# Tuning an antibody against Nostoc FliS

The target is the flagellar protein FliS from Nostoc, a member of a family known for chaperoning flagellin. The binder is an antibody Fv.

Target sequence: MNDFTQTFLLRQEAQANLDNLVSNLQTIQTLLQEGQSPTIENIIKESIYLIEKIMPNLAFDNALKLTYLVRFLVNCLLDLETISSDTDKINQTIQEITIWHDTVITIFQSN

Starting antibody: VH: EVQLVESGGDLVKPGGSLKLSCAASRFTVRSVNMSWVRQTPDKRLEWVATINVISNSLYYPDSVKGRFTISRDNAKNTLYLQMSSLRSEDTAMYYCARVQSNAFWYWGQGTSVTVSS VL: DVVMTQTPLSLPVSLGDQASISCRSSQSVQDSDGNDNLHWYLQKPGQSPKVLMYKVSNRFSGVSDRFSGSGSGTDFTLKISRVEAEDLGVYFCSQLLQYPYTFGAGTKLELK

The predicted pose of the binder on its target:
């Protein structure tokens, strides 16, 4: 395989991972409002996987922030049935995801 | 439920311009990757534009690069496709789509563009 | 460009038949982690396309378990265990691994 071609494809994949993580956070909110539990689980798991792919390429402080996001997502996954059955917990979880969504955008769009 | 509603399709002459709109509801267009996909009269699907969240990068296939511009207005929660130098081969049904997990998860109903003398 | 080739282009069936649709890519759609970025859409007559399967075998919300997807790398298959009237239409595969994003030409599932 040509080194230049492989490098280009890896950059595209890295960019897609970042974009997909941001999109996943909003999609978890959408699915929580729609009550689509199995799909929510899949997207949370995908988001954790994406973070693990992204973290090695980040500066320490930003990687540390994403470890807290992983902890938040793991807790959401473990508590998903309880969250999904309680409107107040759904709204609280949506609010927390909004904060994380903005945090992730700032990490990757910062100057 | 997620909804996408395209508008602005029309009959235009070759060399003309047209701006398509896609109004989104139940999600924020700023925070997801969005695309335009067209379906030509032979029923083939062709991707024509993507705007990414993080990079704010715009992508186009060679067939429309330099002639089409994707953009969004966050205040109106609306995606746009500005088309210029239109050709007969641009005749198609134009769909906006929300990208999730590297797939087009949500599609609008489409808006029809006809480029004819 | 990644060329997506679907076969057959037309698939006549009787209701209750099993149906199988092939999608082959000109190069691998597998990312560096081994995940295949191959997706399926159904366009029913008079409607816009709708996602059916994503990343090979994941059914979208509300899609019947009569649908299953398989394959890896360059060769992928969508199967319908028992065709119903609501399954009729055109099936498209796509890849969104790399630009330009590309689709197959479609397979029309229609009654004999």
């Amino acid at each position: 395989m040509n080194d230049f071609t492989q490098t280009f494809l890896l950059r595209q994949e890295a960019q897609a991972n970042l974009d997909n993580l941001v999109s996943n956070l909003q999609t978890i909110q959408t699915l929580l409002q729609e009550g689509q539990s199995p799909t929510i689980e899949n997207i949370i798991k995908e988001s954790i996987y994406l973070i693990e792919k992204i973290m090695p390429n980040l500066a320490f402080d930003n990687a540390l922030k994403l470890t807290y996001l992983v902890r938040f997502l793991v807790n959401c996954l473990l508590d998903l049935e309880t969250i999904s059955s309680d409107t107040d917990k759904i709204n609280q979880t949506i609010q927390e995801i909004t904060i994380w969504h903005d945090t992730v955008i700032t990490i990757f769009q910062s100057n | 439920e997620v909804q996408l509603v395209e508008s602005g399709g029309d009959l235009v002459k070759p060399g003309g311009s047209l701006k398509l709109s896609c109004a989104a509801s139940r999600f924020t267009v700023r925070s997801v990757n969005m695309s335009w996909v067209r379906q030509t009269p032979d029923k083939r699907l062709e991707w024509v534009a993507t705007i990414n969240v993080i990079s704010n990068s715009l992508y186009y296939p060679d067939s429309v690069k330099g002639r089409f511009t994707i953009s969004r207005d966050n205040a109106k929660n609306t995606l746009y496709l500005q088309m210029s130098s239109l050709r007969s081969e641009d005749t198609a049904m134009y769909y906006c789509a929300r990208v999730q997990s590297n797939a087009f998860w949500y599609w609008g109903q489409g808006t029809s563009v006809t480029v004819s003398s | 460009d990644v060329v997506m080739t679907q076969t057959p282009l037309s698939l006549p069936v009787s209701l209750g038949d099993q149906a199988s649709i092939s999608c082959r890519s000109s190069q691998s759609v597998q990312d560096s982690d081994g995940n295949d970025n191959l997706h399926w859409y159904l366009q029913k007559p008079g409607q816009s396309p709708k996602v059916l399967m994503y990343k090979v075998s994941n059914r979208f919300s509300g899609v019947s378990d009569r649908f299953s997807g398989s394959g890896s790398g360059t060769d992928f298959t969508l199967k319908i265990s028992r065709v119903e009237a609501e399954d009729l239409g055109v099936y498209f595969c796509s890849q969104l691994l790399q630009y330009p994003y590309t689709f197959g030409a479609g397979t029309k599932l229609e009654l004999k």

The site is a mostly helical surface, taking in the stretch from D19 to E34, the neighboring T39 to K53, and H101 to Q109. Numbering runs sequentially along each chain. Antibody residues are labeled heavy or light, and unlabeled residues belong to FliS.

All structures and outcomes here come from computation, not measurement. Each mutant is built on and compared with the reference, the best design so far, which changes only when a mutant beats it.

## 1. Heavy V53->S

Heavy V53, in CDR-H2, rests against V22. The serine variant is predicted to bind about as well as the reference.

The new hydroxyl hydrogen-bonds to D19, while heavy I54 loses its contacts with L18 and D19. The gains and losses may simply cancel.

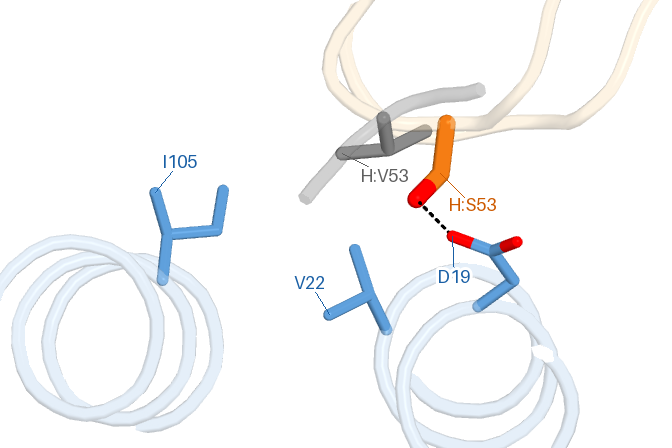
Heavy V53->S near D19, V22 and I105, with the old side chain gray, the new one orange and target residues blue. Each close-up shows one of several predicted models, with close polar atoms joined by dashes; the text follows the consensus of the predictions, so the two can differ.

## 2. Heavy T28->K + light Y99->H

Heavy T28 hydrogen-bonds to Q26 through its backbone, and light Y99 only grazes Q12. In the model, this mutant engages FliS as tightly as the reference does.

The lysine just brushes Q26 and the histidine finds no lasting partner, so neither original side chain seems essential here.

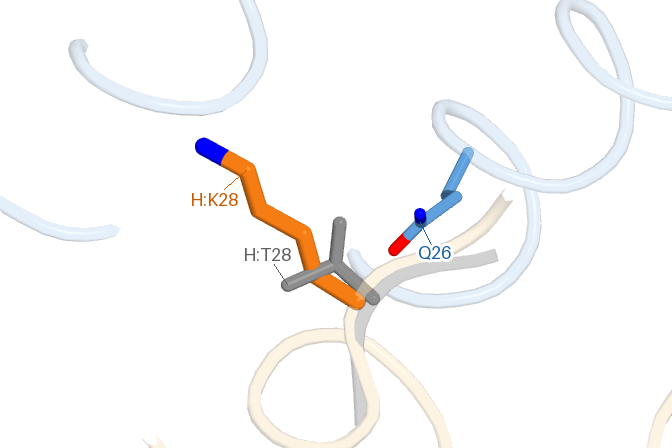
Heavy T28->K beside Q26.

## 3. Heavy N33->H + heavy Q100->N + light Q30->L

Heavy N33 lies against D19, heavy Q100 hydrogen-bonds to N24 and T27, and light Q30 has no stable contact. The computed verdict is a neutral change.

The histidine adds a hydrogen bond to N20, but the shorter heavy N100 keeps only T27, and heavy N52 lets go of D19. Light L30 stays uninvolved. This looks like an even trade.

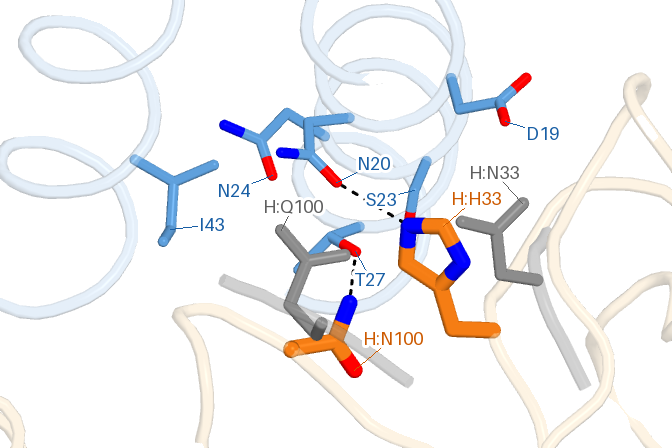
Heavy Q100->N and heavy N33->H among D19, N20, S23, N24 and T27.

## 4. Heavy Y106->L + light D31->R

Heavy Y106, in CDR-H3, skims L31, and light D31 skims E13. Placed in the reference, this pair is predicted to be unfavorable to binding.

The mutant yields no reliable bound structure, so contacts cannot tell us whether the lost aromatic ring, the reversed charge or both are responsible.

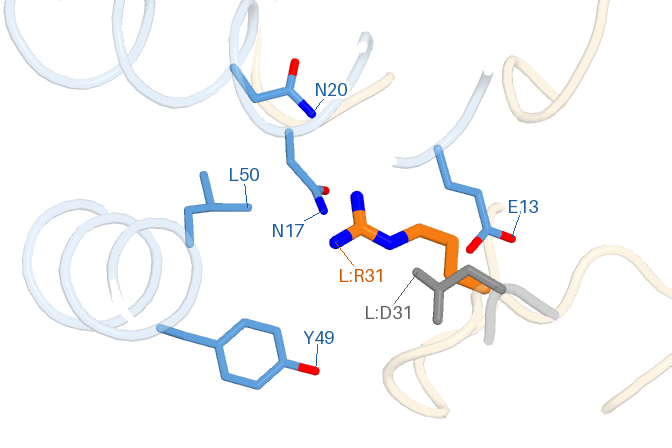
Light D31->R, laid onto the reference pose, near E13, N17, N20 and Y49.

## 5. Heavy N52->A + heavy I54->V + light D33->N

Heavy N52 hydrogen-bonds to D19, and heavy I54 nestles against L18, D19, V22 and F108. Light D33 hydrogen-bonds to Y49 and forms a salt bridge with K53. This variant is expected to bind about as well as the reference.

Alanine nearly loses D19, valine keeps the hydrophobic contacts, and light N33 merely leans on Y49. Both the heavy N52 hydrogen bond and the salt bridge appear dispensable in this setting.

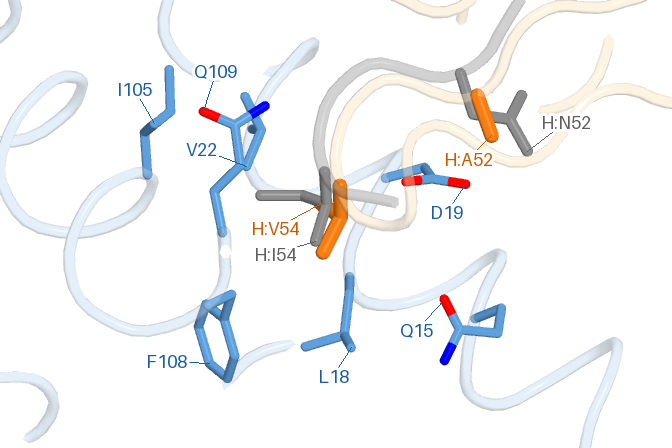
Heavy I54->V and heavy N52->A near L18, D19, V22 and F108.

## 6. Heavy N33->H

Here the CDR-H1 asparagine that lies against D19 changes alone. The binder bearing histidine is modeled to engage FliS as tightly as the reference does.

The ring only grazes S23, without the bond to N20 seen in mutant 3. What it reaches apparently depends on its neighbors.

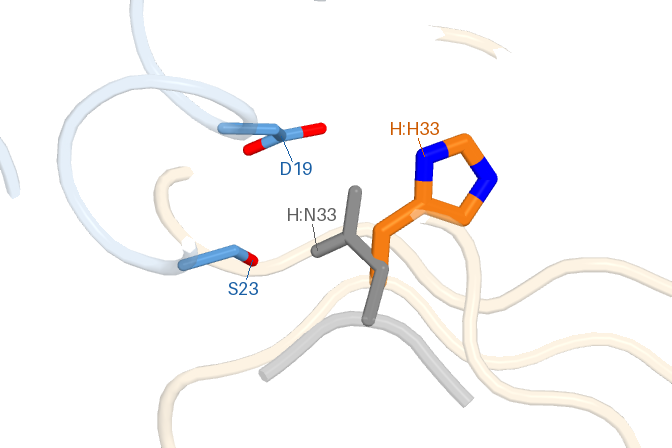
Heavy N33->H beside D19 and S23.

## 7. Heavy N33->L + heavy N102->L

Heavy N33 touches D19, and heavy N102 hydrogen-bonds to N20. The prediction for the two leucines is a neutral change.

Heavy L33 brushes N20 and S23, and heavy L102 makes no lasting contact. This polar patch probably offers little to greasy side chains, though it tolerates them.

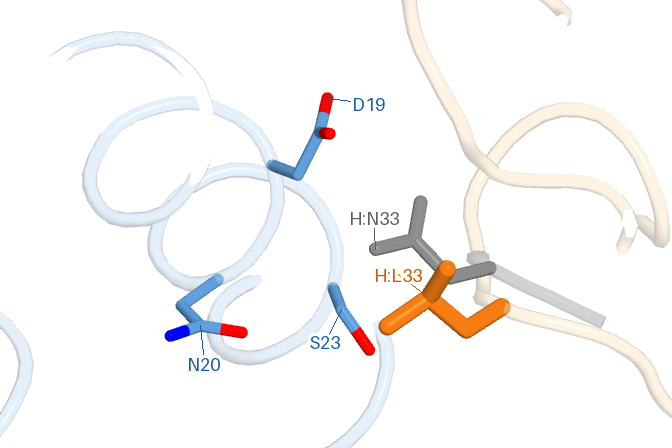
Heavy N33->L near D19, N20 and S23.

## 8. Heavy V32->S + heavy N52->R + heavy Q100->N

Heavy V32 sits against S23 and Q26, heavy N52 bonds to D19, and heavy Q100 bonds to N24 and T27. Together the mutations are predicted to favor binding, and this mutant becomes the reference.

Heavy S32 hydrogen-bonds to Q26, and heavy N100 to S23 and T27. Heavy R52 forms a salt bridge with D19 and bonds to N20 and the backbone of A16. A better polar match to this helix is plausible, but no single mutation can take the credit.

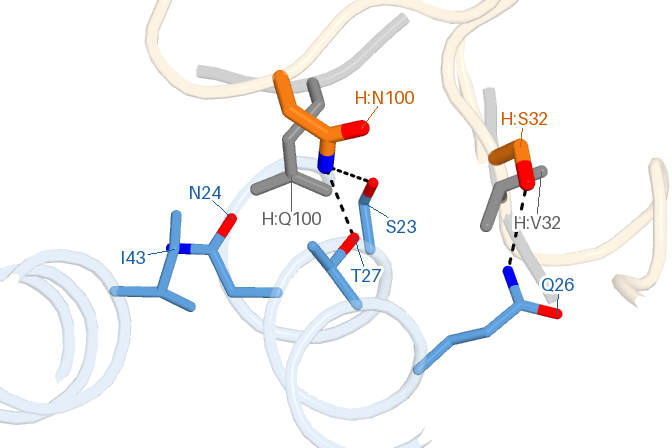
Heavy Q100->N and heavy V32->S along S23, N24, Q26 and T27.

## 9. Heavy S31->R + heavy R52->P + heavy W105->Y

Heavy S31 bonds to Q26 and H101, heavy R52 spans A16, D19 and N20, and heavy W105 covers T27, T39 and I43. The variant is predicted to bind about as well as the reference.

Proline only rests on D19, and tyrosine loses T39, but heavy R31 gains a salt bridge with D102. Either that compensates, or the lost contacts matter little.

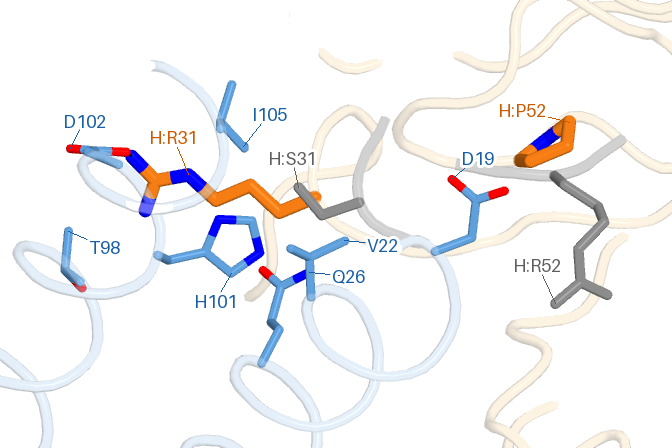
Heavy S31->R and heavy R52->P near D19, Q26, H101 and D102.

## 10. Heavy S32->V + light Q30->L

Heavy S32 hydrogen-bonds to Q26, while light Q30 has no regular partner. This binder is computed to engage FliS less tightly than the reference does.

Valine settles against S23, and Q26 loses hydrogen bonds from heavy positions 28, 31 and 32. Since light L30 still makes no lasting contact, the likelier cause is the valine disturbing how CDR-H1 meets Q26.

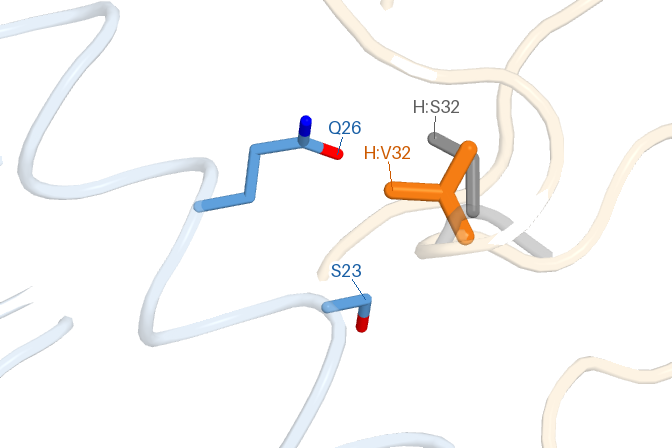
Heavy S32->V beside S23 and Q26.

## 11. Heavy R52->E + heavy S101->A

Heavy R52 pairs with D19, and heavy S101 hydrogen-bonds to E46. The predicted result is a large setback.

Glutamate puts a negative charge next to D19, and alanine has no hydroxyl to offer E46. Repulsion and the missing bond could both contribute, and this mutant cannot separate them.

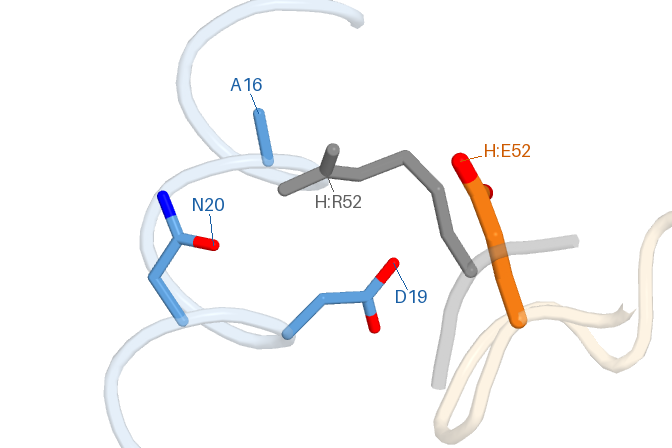
Heavy R52->E near A16, D19 and N20.

## 12. Heavy N33->D + light S61->N

In the current reference, heavy N33 bonds to N20, while light S61 touches Q36 and bonds to T39. The model finds this pair unfavorable to binding.

Light N61 bonds to S37 and T39, but heavy D33 loses the bond to N20 and hovers near D19. Another acid beside D19 is the natural suspect, though it is not tested alone.

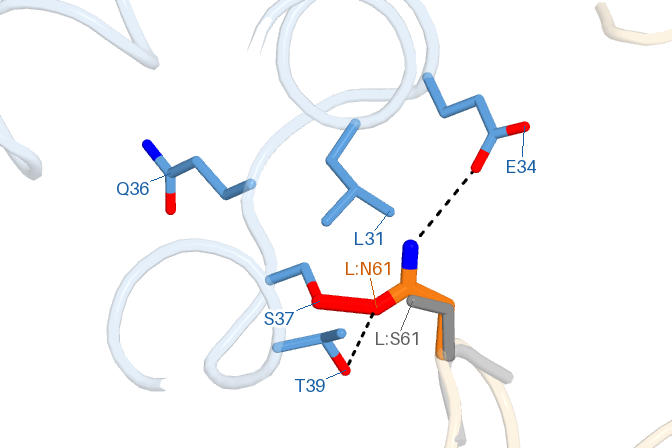
Light S61->N near Q36, S37 and T39.

## 13. Heavy R52->N

This reverts the arginine that contacts A16, D19 and N20. The variant is predicted to bind more strongly than the reference, and takes its place.

Asparagine simply rests on D19, while heavy N100 picks up a bond to N24. The contacts do not readily explain the gain, but it suggests that mutant 8 owed its advance to the other mutations rather than the salt bridge.

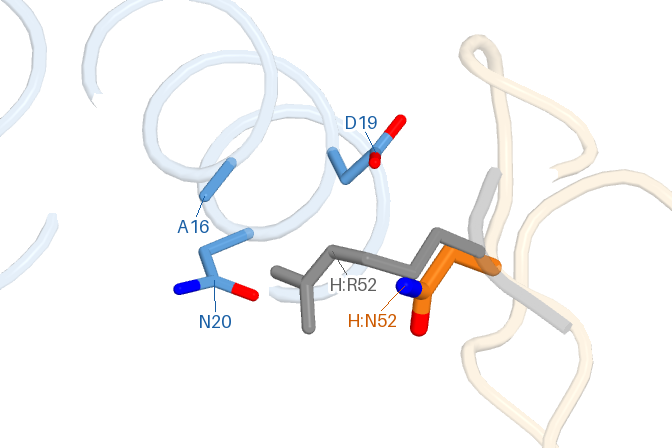
Heavy R52->N near A16, D19 and N20.

## 14. Heavy V53->S + heavy V99->E

Heavy V53 now lies against D19 and V22, and heavy V99 grazes S23. In the model, this mutant engages FliS more tightly than the reference does, so both mutations carry forward.

Heavy S53 bonds to the side chain and backbone of D19. Heavy E99 still only grazes S23, but heavy R98 now bonds to it, while heavy S32 releases Q26. The serine alone was neutral in mutant 1, so the gain may need the glutamate or the intervening changes.

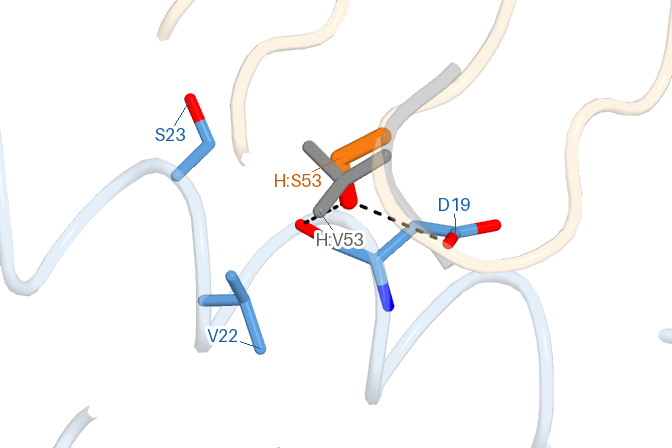
Heavy V53->S near D19, V22 and S23.

## 15. Heavy S53->A + heavy N100->Q

Heavy S53 bonds to D19, and heavy N100 to S23, N24 and T27. The computed verdict is a setback.

Glutamine keeps those bonds and also reaches I43, whereas alanine touches D19 without bonding. That points toward the missing hydroxyl, although the light chain also loses contacts with T39 and the longer glutamine may share the blame.

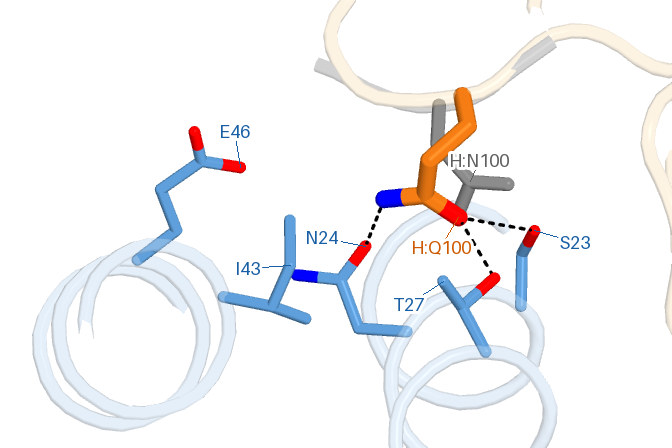
Heavy N100->Q among S23, N24, T27 and I43.

## 16. Heavy N33->H + heavy N52->R

Heavy N33 bonds to N20, and heavy N52 rests on D19. This pair is predicted to favor binding and gives a new reference.

Histidine lies against D19 and S23, both new residues bond to N20, and heavy S32 regains Q26. The arginine makes no salt bridge this time. Earlier, histidine alone was neutral and arginine trailed asparagine, so the benefit probably depends on their pairing or their new surroundings.

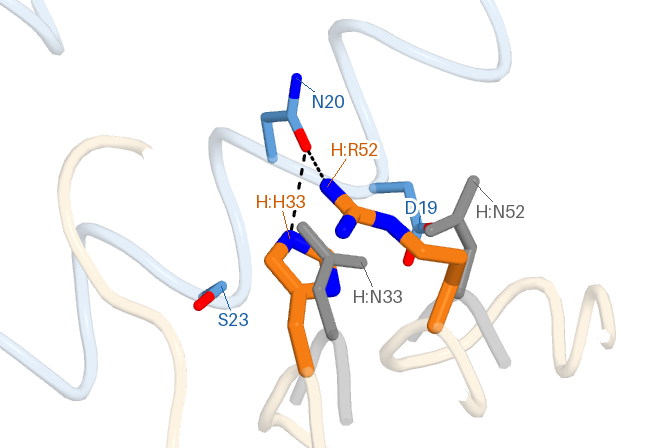
Heavy N33->H and heavy N52->R around D19, N20 and S23.

## 17. Heavy R30->K + heavy S31->A + light D33->L

Heavy R30 skims I105 and Q109, heavy S31 bonds to Q26 and H101, and light D33 bonds to Y49 and pairs with K53. This variant is predicted to bind far more weakly than the reference.

Lysine has no lasting contact, alanine loses the bond to H101, and leucine keeps only a touch on Y49. Mutant 5 tolerated losing the same light-chain bonds, so the cause may lie in CDR-H1, in leucine's greasiness, or in the combined losses.

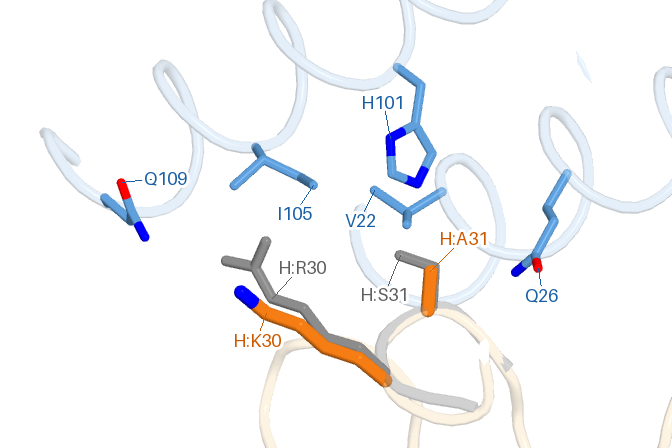
Heavy S31->A and heavy R30->K near Q26, H101, I105 and Q109.

## What FliS wants from a binder

The best design is mutant 16, with a confidently modeled interface and far better predicted binding than the start. It carries heavy V32->S + N33->H + N52->R + V53->S + V99->E + Q100->N, with the light chain unchanged.

Final antibody: VH: EVQLVESGGDLVKPGGSLKLSCAASRFTVRSSHMSWVRQTPDKRLEWVATIRSISNSLYYPDSVKGRFTISRDNAKNTLYLQMSSLRSEDTAMYYCARENSNAFWYWGQGTSVTVSS VL: DVVMTQTPLSLPVSLGDQASISCRSSQSVQDSDGNDNLHWYLQKPGQSPKVLMYKVSNRFSGVSDRFSGSGSGTDFTLKISRVEAEDLGVYFCSQLLQYPYTFGAGTKLELK

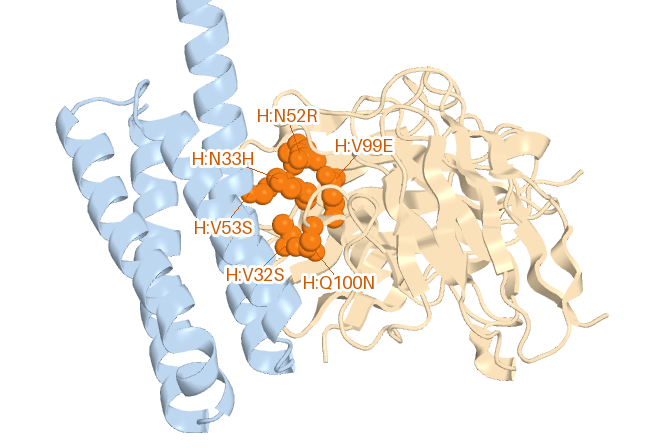
The final complex, with FliS pale blue, the antibody pale orange and side chains that differ from the start as orange spheres.

The predictions favor hydrogen-bonding side chains along the helix from D19 to T27: serines at heavy 31 and 32 for H101 and Q26, serine at heavy 53 for D19, and asparagine at heavy 100 for T27. Histidine at heavy 33 and arginine at heavy 52 suit N20 together, though arginine is not preferred in every background.

Around this polar center, the model keeps hydrophobic contacts from heavy I54 to V22, I105 and F108, and from heavy W105 to L31 and I43. Valine and tyrosine, respectively, are tolerated there. Heavy Y106 meets T30 and E34, heavy S101 and light K55 hold E46, and light D33 meets Y49 and K53.

The predictions argue against acids at heavy 33 or 52, beside D19, against valine at heavy 32, and against stripping the hydroxyls from heavy 31, 53 or 101. Each of these warnings comes from a mutant with several mutations, so it remains an inference.